# Mutating a minibinder against a Neisseriaceae DNA repair protein

The target is a DNA repair protein from Neisseriaceae.

Target sequence: MNDLLSYKGYEGTVQYSKEDDCLHGRVLHIRSVLGYGGETLAEVKAMFEQAVDEYLVMCAEEGISPEKPYKGSLNVRLGAELHRQAAAMAARQHTSLNDLIVQAVERQVRETLPA

Starting binder: MSYRLEKQGNNVAVVITDKGREYRFIFEGDRLVGQSEIESPEDYRAFMRILRAIMPTIEEFRKEYLQ

Modelled complex:
């Protein structure tokens, strides 16, 4: 299943575990690890929405601002060799390393996920 | 059911919420070393299926936050 669940601005995955004959998933792009599971897609969708609601309630009770799923900024670790290669390529193309990475990611996303 | 992962000492706690109740499962590495009381055999089996399915996520959490 390639589509993501969506609720109140959050997205979540759905995966089928053949070994355990269950559906499960997790809320994406937050540091907290929140997930859900069930036997049917309808159940999993309901549990995703419940997990988001419970997360928001918990944040309010603890006085914490809920994490926003997508800020557009992240840290990556390329390893020394790939980092050097990418920096050299960016320099040869008269672009920044950041822009090079963004362009590469954009291409991969468009090739892998439906538009 | 829904779940969240929490640090508990040097262990990972998986907190499952199902039908308005919370159940805790404490993992030392990949070994289950503590759990809440579960009266329903059906619920126990469902919880164990999910815990096994999400073991990679539990391991990822442990590697990132406990070591």
């Amino acid at each position: 299943m390639n589509d993501l669940l969506s609720y109140k601005g959050y997205e979540g995955t759905v995966q089928y575990s053949k070994e355990d004959d269950c559906l499960h998933g997790r809320v994406l792009h937050i540091r907290s690890v929140l997930g859900y599971g069930g036997e049917t897609l309808a159940e999993v969708k309901a549990m995703f929405e419940q997990a988001v609601d419970e997360y928001l309630v918990m944040c309010a009770e603890e006085g914490i601002s809920p994490e926003k799923p997508y800020k557009g900024s992240l840290n990556v670790r390329l390893g020394a060799e790939l980092h050097r290669q990418a920096a050299a390529m960016a320099a040869r193309q008269h672009t920044s390393l950041n822009d090079l990475i963004v362009q590469a990611v954009e291409r991969q996303v468009r090739e892998t996920l439906p538009a | 059911m829904s779940y969240r992962l929490e640090k508990q000492g040097n262990n990972v706690a998986v907190v499952i919420t199902d039908k308005g109740r919370e159940y805790r499962f404490i993992f030392e590495g990949d070994r289950l070393v503590g759990q809440s009381e579960i009266e329903s055999p059906e619920d126990y089996r469902a919880f164990m299926r999910i815990l096994r399915a999400i073991m990679p996520t539990i391991e990822e959490f442990r590697k990132e936050y406990l070591q």

All structures and binding changes here are computed predictions, not laboratory measurements.

## Mutant 1

Binder Ile54, on the helix, grazes target His24. Is p.Ile54Gln predicted to bind worse than the template, meaning the best design so far?

Yes, far worse, and no reliable binding arrangement emerges. Glutamine may be too polar for a position that helps seat the helix.

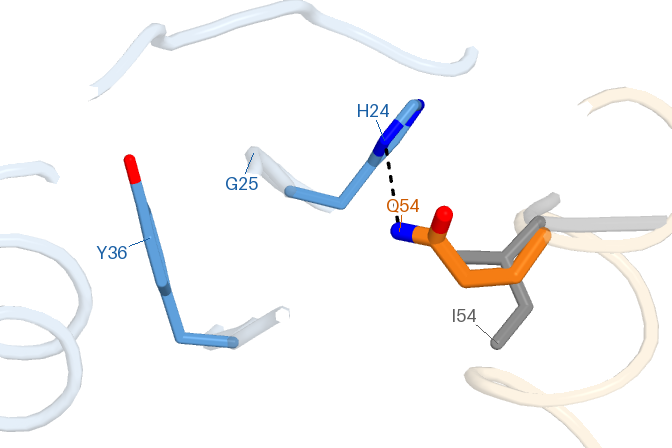
Mutation p.Ile54Gln (old side chain gray, new orange) with target His24, Gly25 and Tyr36 (blue). Only one of the repeated predictions is pictured each time, with dashes for its possible hydrogen bonds; the text follows the consensus of the predictions, so the two can differ.

## Mutant 2

On the binder's helix, Arg49 bonds to target Asp20, Asp21 and Glu39, Ile50 touches target Cys22 and Gly37, and Arg52 pairs with target Asp20. Could you tell me whether p.Arg49Gln, p.Ile50Asn and p.Arg52Glu together improve or spoil predicted binding?

They spoil it badly, leaving the binder's placement uncertain. Removing positive charges and adding a negative one probably suits this acidic patch poorly.

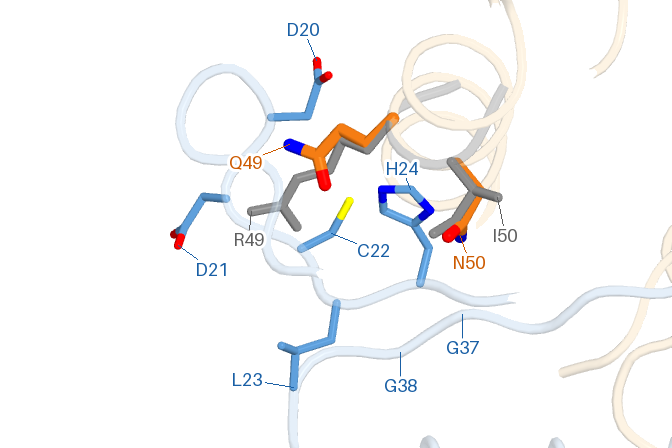
Mutations p.Arg49Gln and p.Ile50Asn, overlaid on the template's pose, with target Asp20, Asp21, Cys22 and Gly37.

## Mutant 3

On the binder's first strand, Ser2 touches target Ala51 and Tyr3 lies against target Gly35 and Tyr36; its helical Glu60 pairs with target Arg26. Is a mutant with p.Ser2Pro, p.Tyr3Phe and p.Glu60Lys a worse predicted binder than the template?

Yes, much worse, with no dependable complex. Proline may distort the strand, and lysine may repel target Arg26.

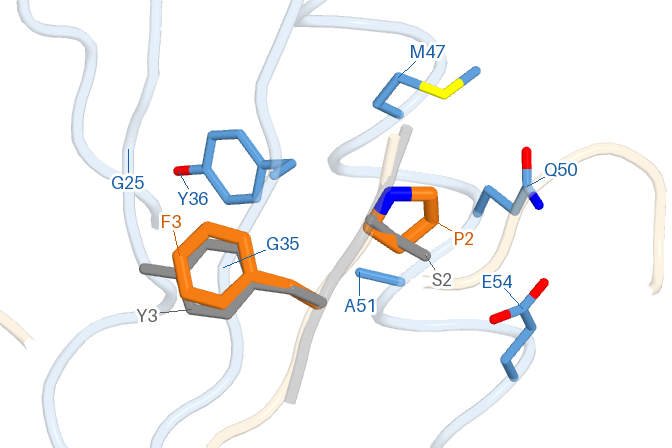
Mutations p.Tyr3Phe and p.Ser2Pro with target Gly35, Tyr36 and Ala51.

## Mutant 4

Binder Thr17, on the second strand, brushes target Gln50 and Glu54, while binder Gln35 and Arg62 make no lasting contact. How does a mutant with p.Thr17Asn, p.Gln35Arg and p.Arg62Tyr compare in predicted affinity?

It outperforms the template, and all three mutations are kept. Binder Asn17 rests against target Glu54, binder Ser2 hydrogen-bonds to target Gln50, and binder Arg4 meets target Met58. The asparagine is a plausible contributor, though it is not tested alone.

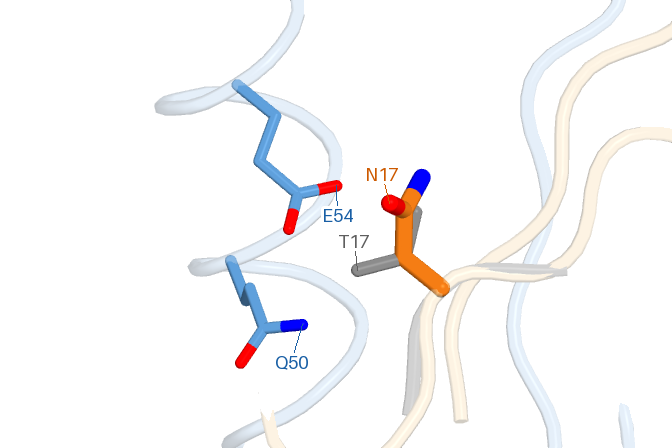
Mutation p.Thr17Asn with target Gln50 and Glu54.

## Mutant 5

Binder Tyr3 covers target Gly35 and Tyr36, binder Ile50 meets target Cys22 and Gly37, and binder Ala53 touches target His24. Do p.Tyr3Asn, p.Ile50Tyr and p.Ala53Leu help or hurt predicted binding?

They hurt greatly, and the binder cannot be placed reliably. The strand loses an aromatic surface, while the larger helix residues may crowd the target.

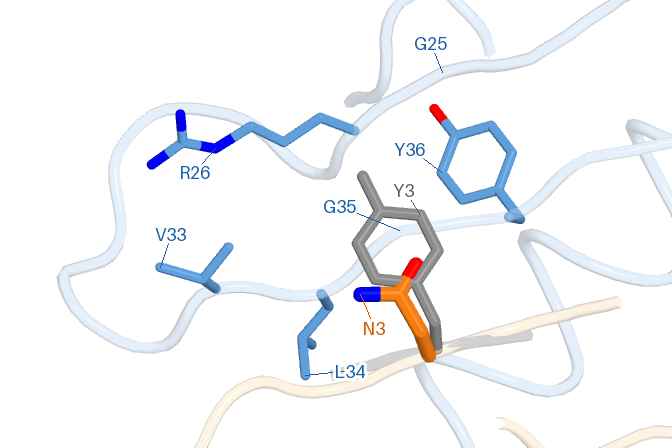
Mutation p.Tyr3Asn with target Gly35 and Tyr36.

## Mutant 6

Binder Leu5 pairs its backbone with target Val33, binder Asn17 touches target Glu54, and binder Ile50 meets target Cys22 and Gly37. How is a mutant with p.Leu5Ile, p.Asn17Thr and p.Ile50Phe predicted to fare?

It fares worse. In the binder, Ile5 keeps the pairing, Thr17 only skims the target, and Phe50 lies against target Tyr36 and Gly37. The ring may displace the helix, since binder Arg49 loses its salt bridge to target Glu39 and binder Ala53 leaves target His24.

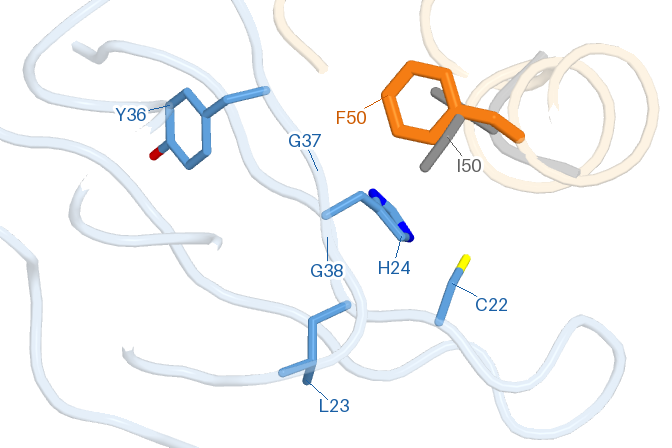
Mutation p.Ile50Phe with target Cys22, Tyr36 and Gly37.

## Mutant 7

Binder Leu5 and Ala53 touch target Val33 and His24 respectively, and binder Arg49 bonds to target Asp20, Asp21 and Glu39. Are p.Leu5Ile, p.Arg49Leu and p.Ala53Asn expected to weaken binding?

Yes, severely, and no trustworthy pose remains. Leucine cannot replace arginine's polar bonds, and asparagine may fit poorly in alanine's space.

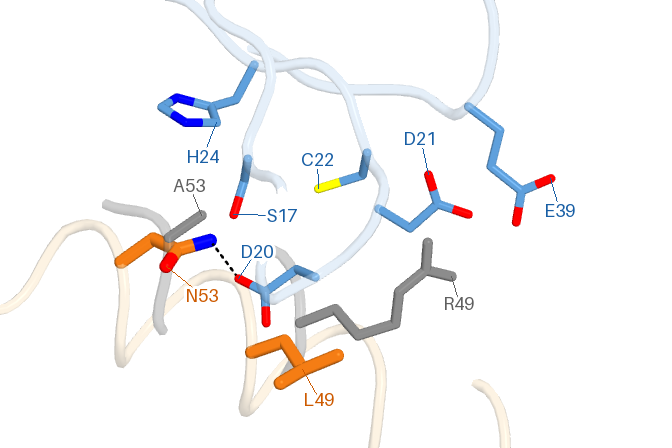
Mutations p.Arg49Leu and p.Ala53Asn with target Asp20, Asp21, His24 and Glu39.

## Mutant 8

Binder Tyr3 lies on target Gly35 and Tyr36, binder Arg52 pairs with target Asp20, and binder Glu64 has no regular target partner. Would p.Tyr3Phe, p.Arg52Met and p.Glu64Lys tend to improve or spoil modelled binding?

They spoil it badly. Binder Phe3 preserves the strand contacts, but binder Met52 hardly reaches target Asp20. The lost salt bridge is a likely cause, although the missing tyrosine hydroxyl or the charge reversal could also matter.

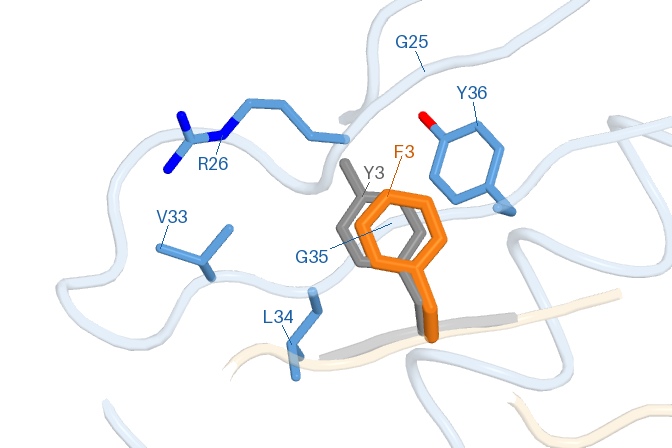
Mutation p.Tyr3Phe with target Gly35 and Tyr36.

## Mutant 9

Binder Ala46, on the helix, makes no persistent contact with the target. Is p.Ala46Phe predicted to be worse at binding than the template?

No, it is better, and it becomes the template. The ring settles against target Gly38 and Glu39, apparently covering surface that alanine cannot reach. Binder Ser2 and Asn17 also gain contacts with target Gln50, and binder Arg49 nestles against target Glu39.

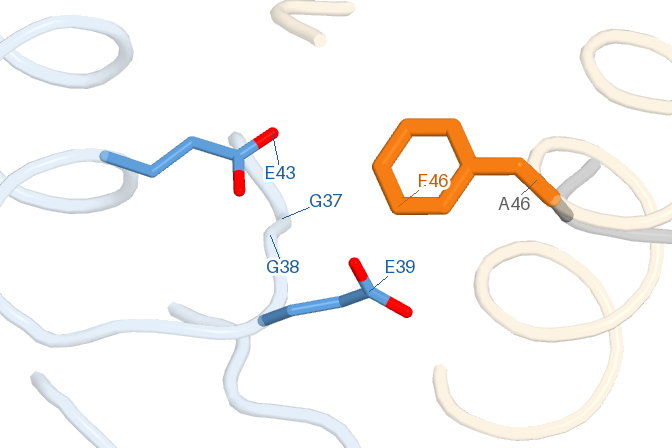
Mutation p.Ala46Phe with target Gly38 and Glu39.

## Mutant 10

Binder Ser2 hydrogen-bonds to target Gln50 and Glu54 and touches target Ala51. May I ask how p.Ser2Thr compares with the template in computed affinity?

It matches closely and is not kept. Threonine retains the bond to target Glu54 and reaches target Met47, but the bond to target Gln50 goes, as do contacts from binder Asn17. Gains and losses seem to cancel.

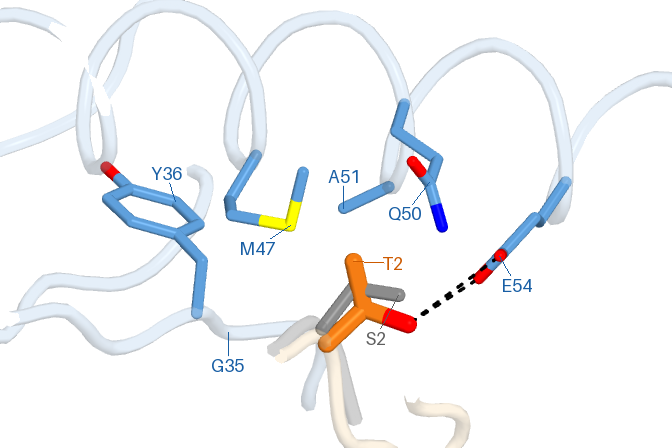
Mutation p.Ser2Thr with target Met47, Gln50, Ala51 and Glu54.

## Mutant 11

Binder Phe46 covers target Gly38 and Glu39. Does p.Phe46Met help or hurt predicted binding?

It hurts. Methionine leaves that surface and only grazes target Glu43, while binder Ser2 and Asn17 lose contacts with target Gln50. A flat ring probably covers this glycine better than a flexible chain does.

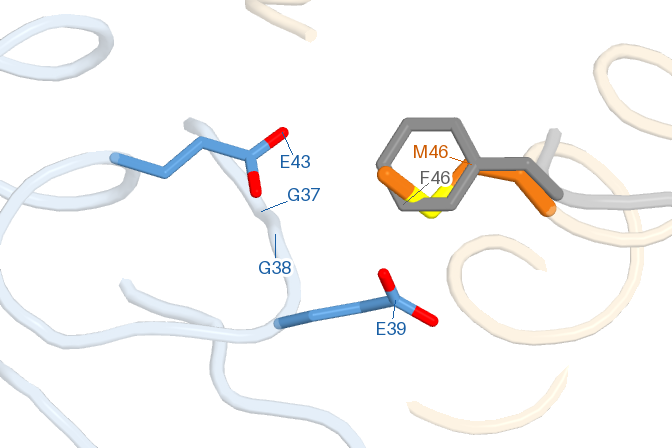
Mutation p.Phe46Met with target Gly38, Glu39 and Glu43.

## Mutant 12

Binder Met1 rests on target Gly37, and their backbones hydrogen-bond. Could you say briefly how p.Met1Ile is predicted to fare?

It fares far worse. The local contacts survive, so they do not explain the drop. Contacts with target Gln50 and Met58 are lost elsewhere, hinting that the branched side chain shifts the strand.

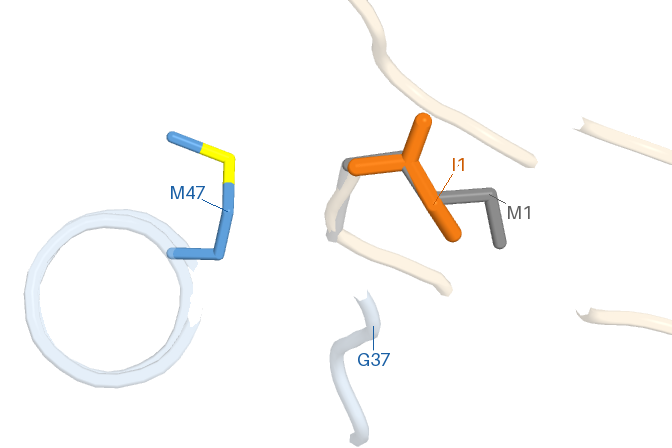
Mutation p.Met1Ile with target Gly37 and Met47.

## Mutant 13

Binder Ser2 bonds to target Gln50 and Glu54, binder Arg4 touches target Met58, and binder Ile50 meets target Cys22 and Gly37. Is a mutant with p.Ser2Ile, p.Arg4Glu and p.Ile50Lys expected to bind worse?

Yes, far worse. In the binder, Ile2 still touches the target but lacks serine's hydrogen bonds, Glu4 and Lys50 make only glancing contact, and Asn17 and Phe46 lose contacts too. Removing a hydroxyl and putting charge at a nonpolar position may both contribute.

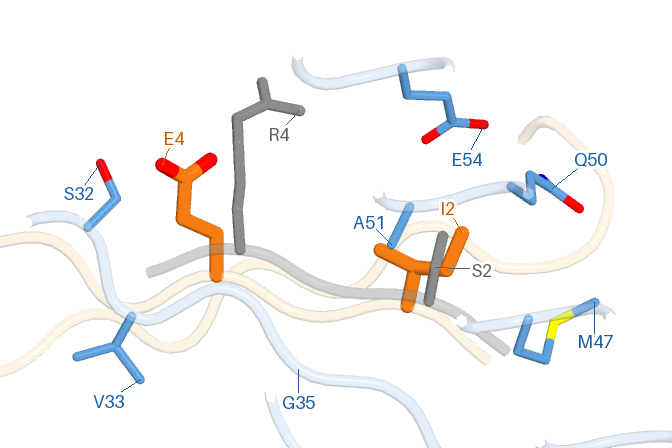
Mutations p.Ser2Ile and p.Arg4Glu with target Ser32, Val33, Gln50 and Glu54.

## Mutant 14

Binder Asn17 makes a backbone hydrogen bond with target Gln50 and also bonds to target Glu54. Could you tell me whether p.Asn17Glu improves or spoils predicted binding?

It spoils it. Glutamate puts a negative charge beside target Glu54, so repulsion probably replaces a favorable bond. Binder Arg4 also loses touch with target Met58.

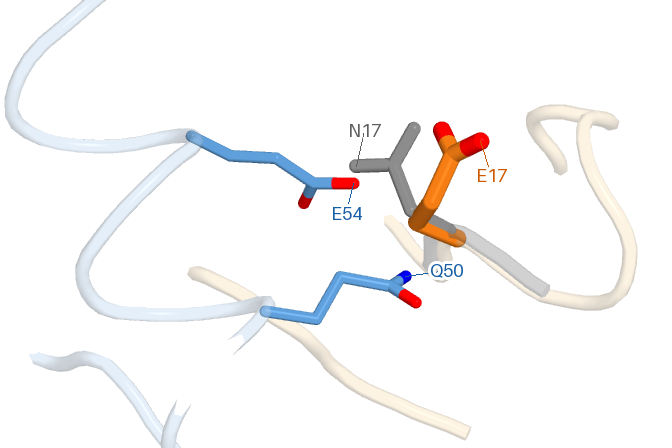
Mutation p.Asn17Glu with target Gln50 and Glu54.

## Mutant 15

Binder Ile50 touches target Cys22 and Gly37, whereas binder Glu28 and Glu59 have no consistent target partners. Is a mutant with p.Glu28Asp, p.Ile50Val and p.Glu59Met a worse predicted binder than the template?

No, it is better, and all three mutations carry forward. Binder Val50 rests on target Gly37, and the other two still lack lasting contacts. A smaller side chain may seat the helix more comfortably, but the contacts do not clearly explain the gain.

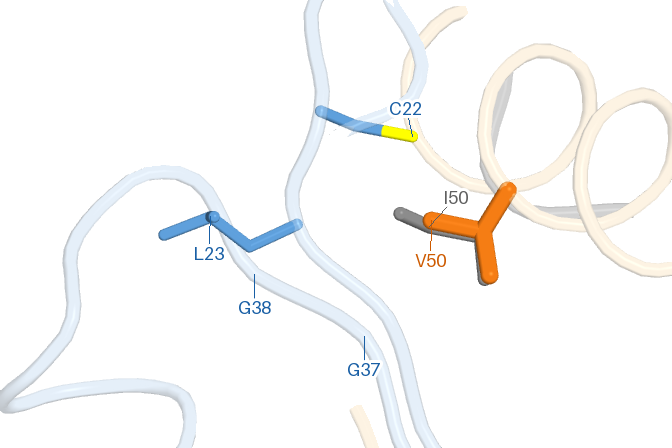
Mutation p.Ile50Val with target Cys22 and Gly37.

## Mutant 16

Binder Asn17 engages target Gln50 and Glu54, binder Phe46 covers target Gly38 and Glu39, and binder Tyr65 brushes target Arg31. How does predicted affinity compare after p.Asn17Thr, p.Phe46Met and p.Tyr65Asn?

It falls short of the template's. In the binder, Thr17 makes only faint contact, Met46 keeps target Glu39 but loses target Gly38, and Asn65 disengages. The methionine, unfavorable on its own earlier, probably accounts for some of the loss.

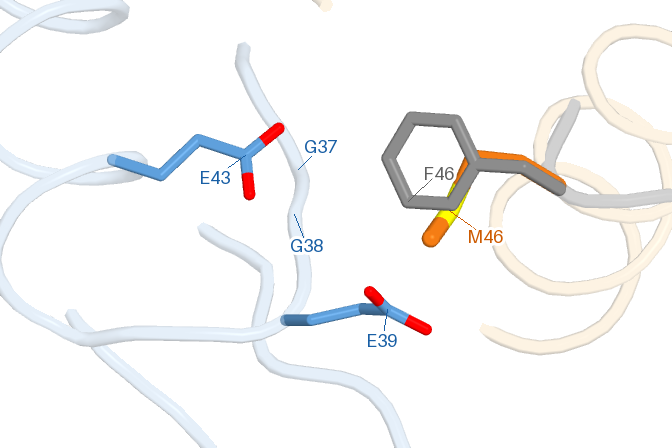
Mutation p.Phe46Met with target Gly38 and Glu39.

## Mutant 17

Binder Tyr3 pairs its backbone with target Gly35, binder Glu60 forms a salt bridge with target Arg26, and binder Tyr65 grazes target Arg31. Do p.Tyr3Pro, p.Glu60Gln and p.Tyr65Trp help or hurt modelled binding?

They hurt greatly, leaving no convincing complex. Proline lacks the backbone hydrogen used in strand pairing and glutamine cannot form a salt bridge, so both are plausible causes.

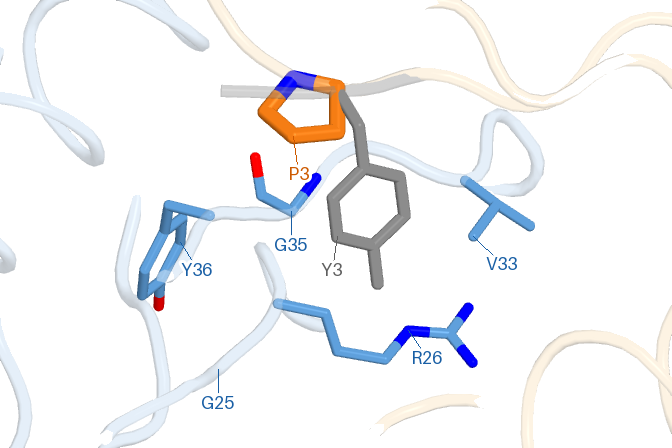
Mutation p.Tyr3Pro, overlaid on the template's pose, with target Gly35 and Tyr36.

## Mutant 18

Binder Asn17 engages target Gln50 and Glu54, binder Arg49 bonds to target Asp20, Asp21 and Glu39, and binder Val50 touches target Gly37. How is a mutant with p.Asn17Asp, p.Arg49Gln and p.Val50Ile expected to fare?

It fares much worse, although binder Asp18 gains a bond to target Gln50. In the binder, Asp17 disengages, Gln49 holds only target Asp20, and Ile50 meets target Cys22. Both charge changes probably suit the acidic surroundings poorly.

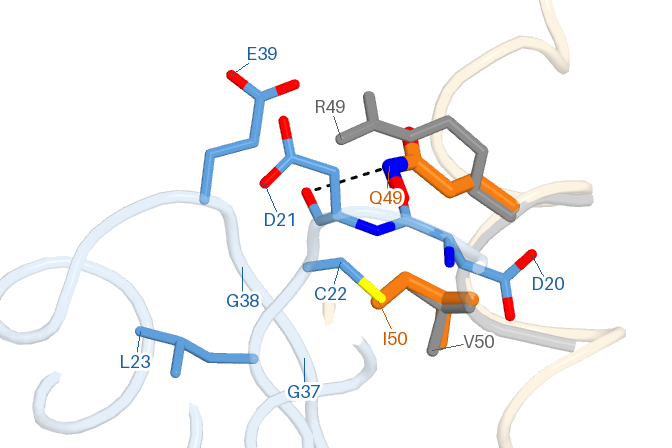
Mutations p.Arg49Gln and p.Val50Ile with target Asp20, Cys22, Gly37 and Glu39.

## Mutant 19

Binder Tyr3 and Leu5 pair with target Gly35 and Val33 respectively, and binder Val50 touches target Gly37. Is a mutant with p.Tyr3Phe, p.Leu5Met and p.Val50Ile predicted to bind worse?

Yes, worse. Strand pairing persists, binder Ile50 adds target Cys22, and binder Tyr65 bonds to the backbone of target Arg31, while binder Ser2 sits less snugly against target Gln50. These contacts offer no clear explanation.

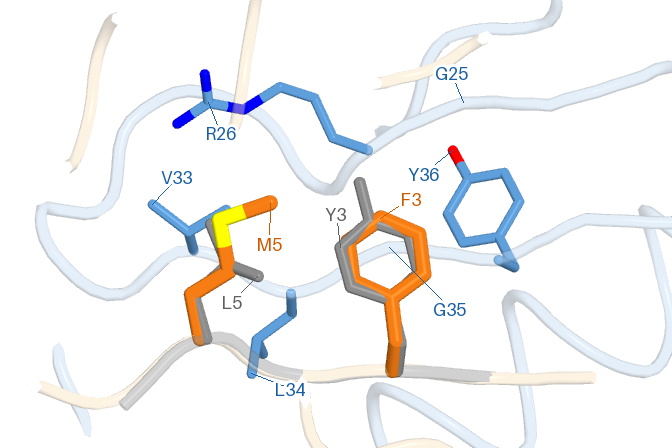
Mutations p.Tyr3Phe and p.Leu5Met with target Val33, Gly35 and Tyr36.

## What does this target want from a binder?

The best design is mutant 15, predicted to bind far better than the start. It carries p.Thr17Asn, p.Glu28Asp, p.Gln35Arg, p.Ala46Phe, p.Ile50Val, p.Glu59Met and p.Arg62Tyr.

Final binder: MSYRLEKQGNNVAVVINDKGREYRFIFDGDRLVGRSEIESPEDYRFFMRVLRAIMPTIMEFYKEYLQ

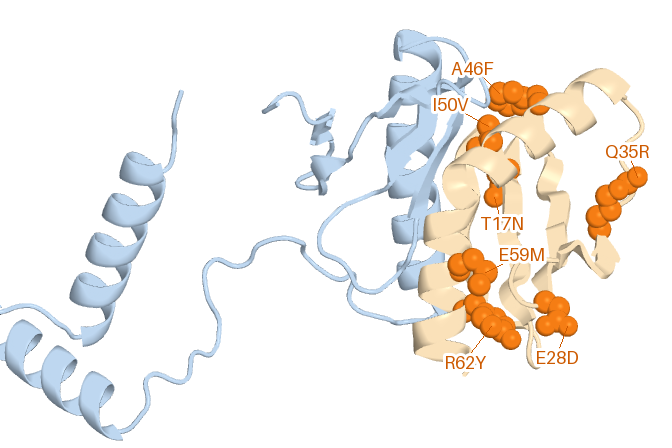
The final complex, with the target pale blue, the binder pale orange and side chains that differ from the start as orange spheres.

The predictions favor a binder strand whose Met1, Tyr3 and Leu5 pair, backbone to backbone, with target Gly37, Gly35 and Val33. Side chains matter even where that pairing survives, as isoleucine at binder position 1 shows. Facing target Gln50 and Glu54, they favor neutral polar binder residues: serine or threonine at 2 and asparagine at 17.

On the binder's helix, they favor phenylalanine at 46, the only gain traced to a single mutation, along with compact Val50 and Ala53 and nonpolar Ile54. Binder Phe61 adds contact with target Val33. Complementary charges complete the interface, with binder Arg49, Arg52 and Glu60 meeting target Glu39, Asp20 and Arg26 respectively.

In the binder, the predictions argue against an acid at 17, methionine at 46 and glutamine at 54. Combined mutations, which give less certain evidence, also suggest avoiding proline in the first strand, bulky or polar residues at 50 and 53, and the loss of those salt bridges.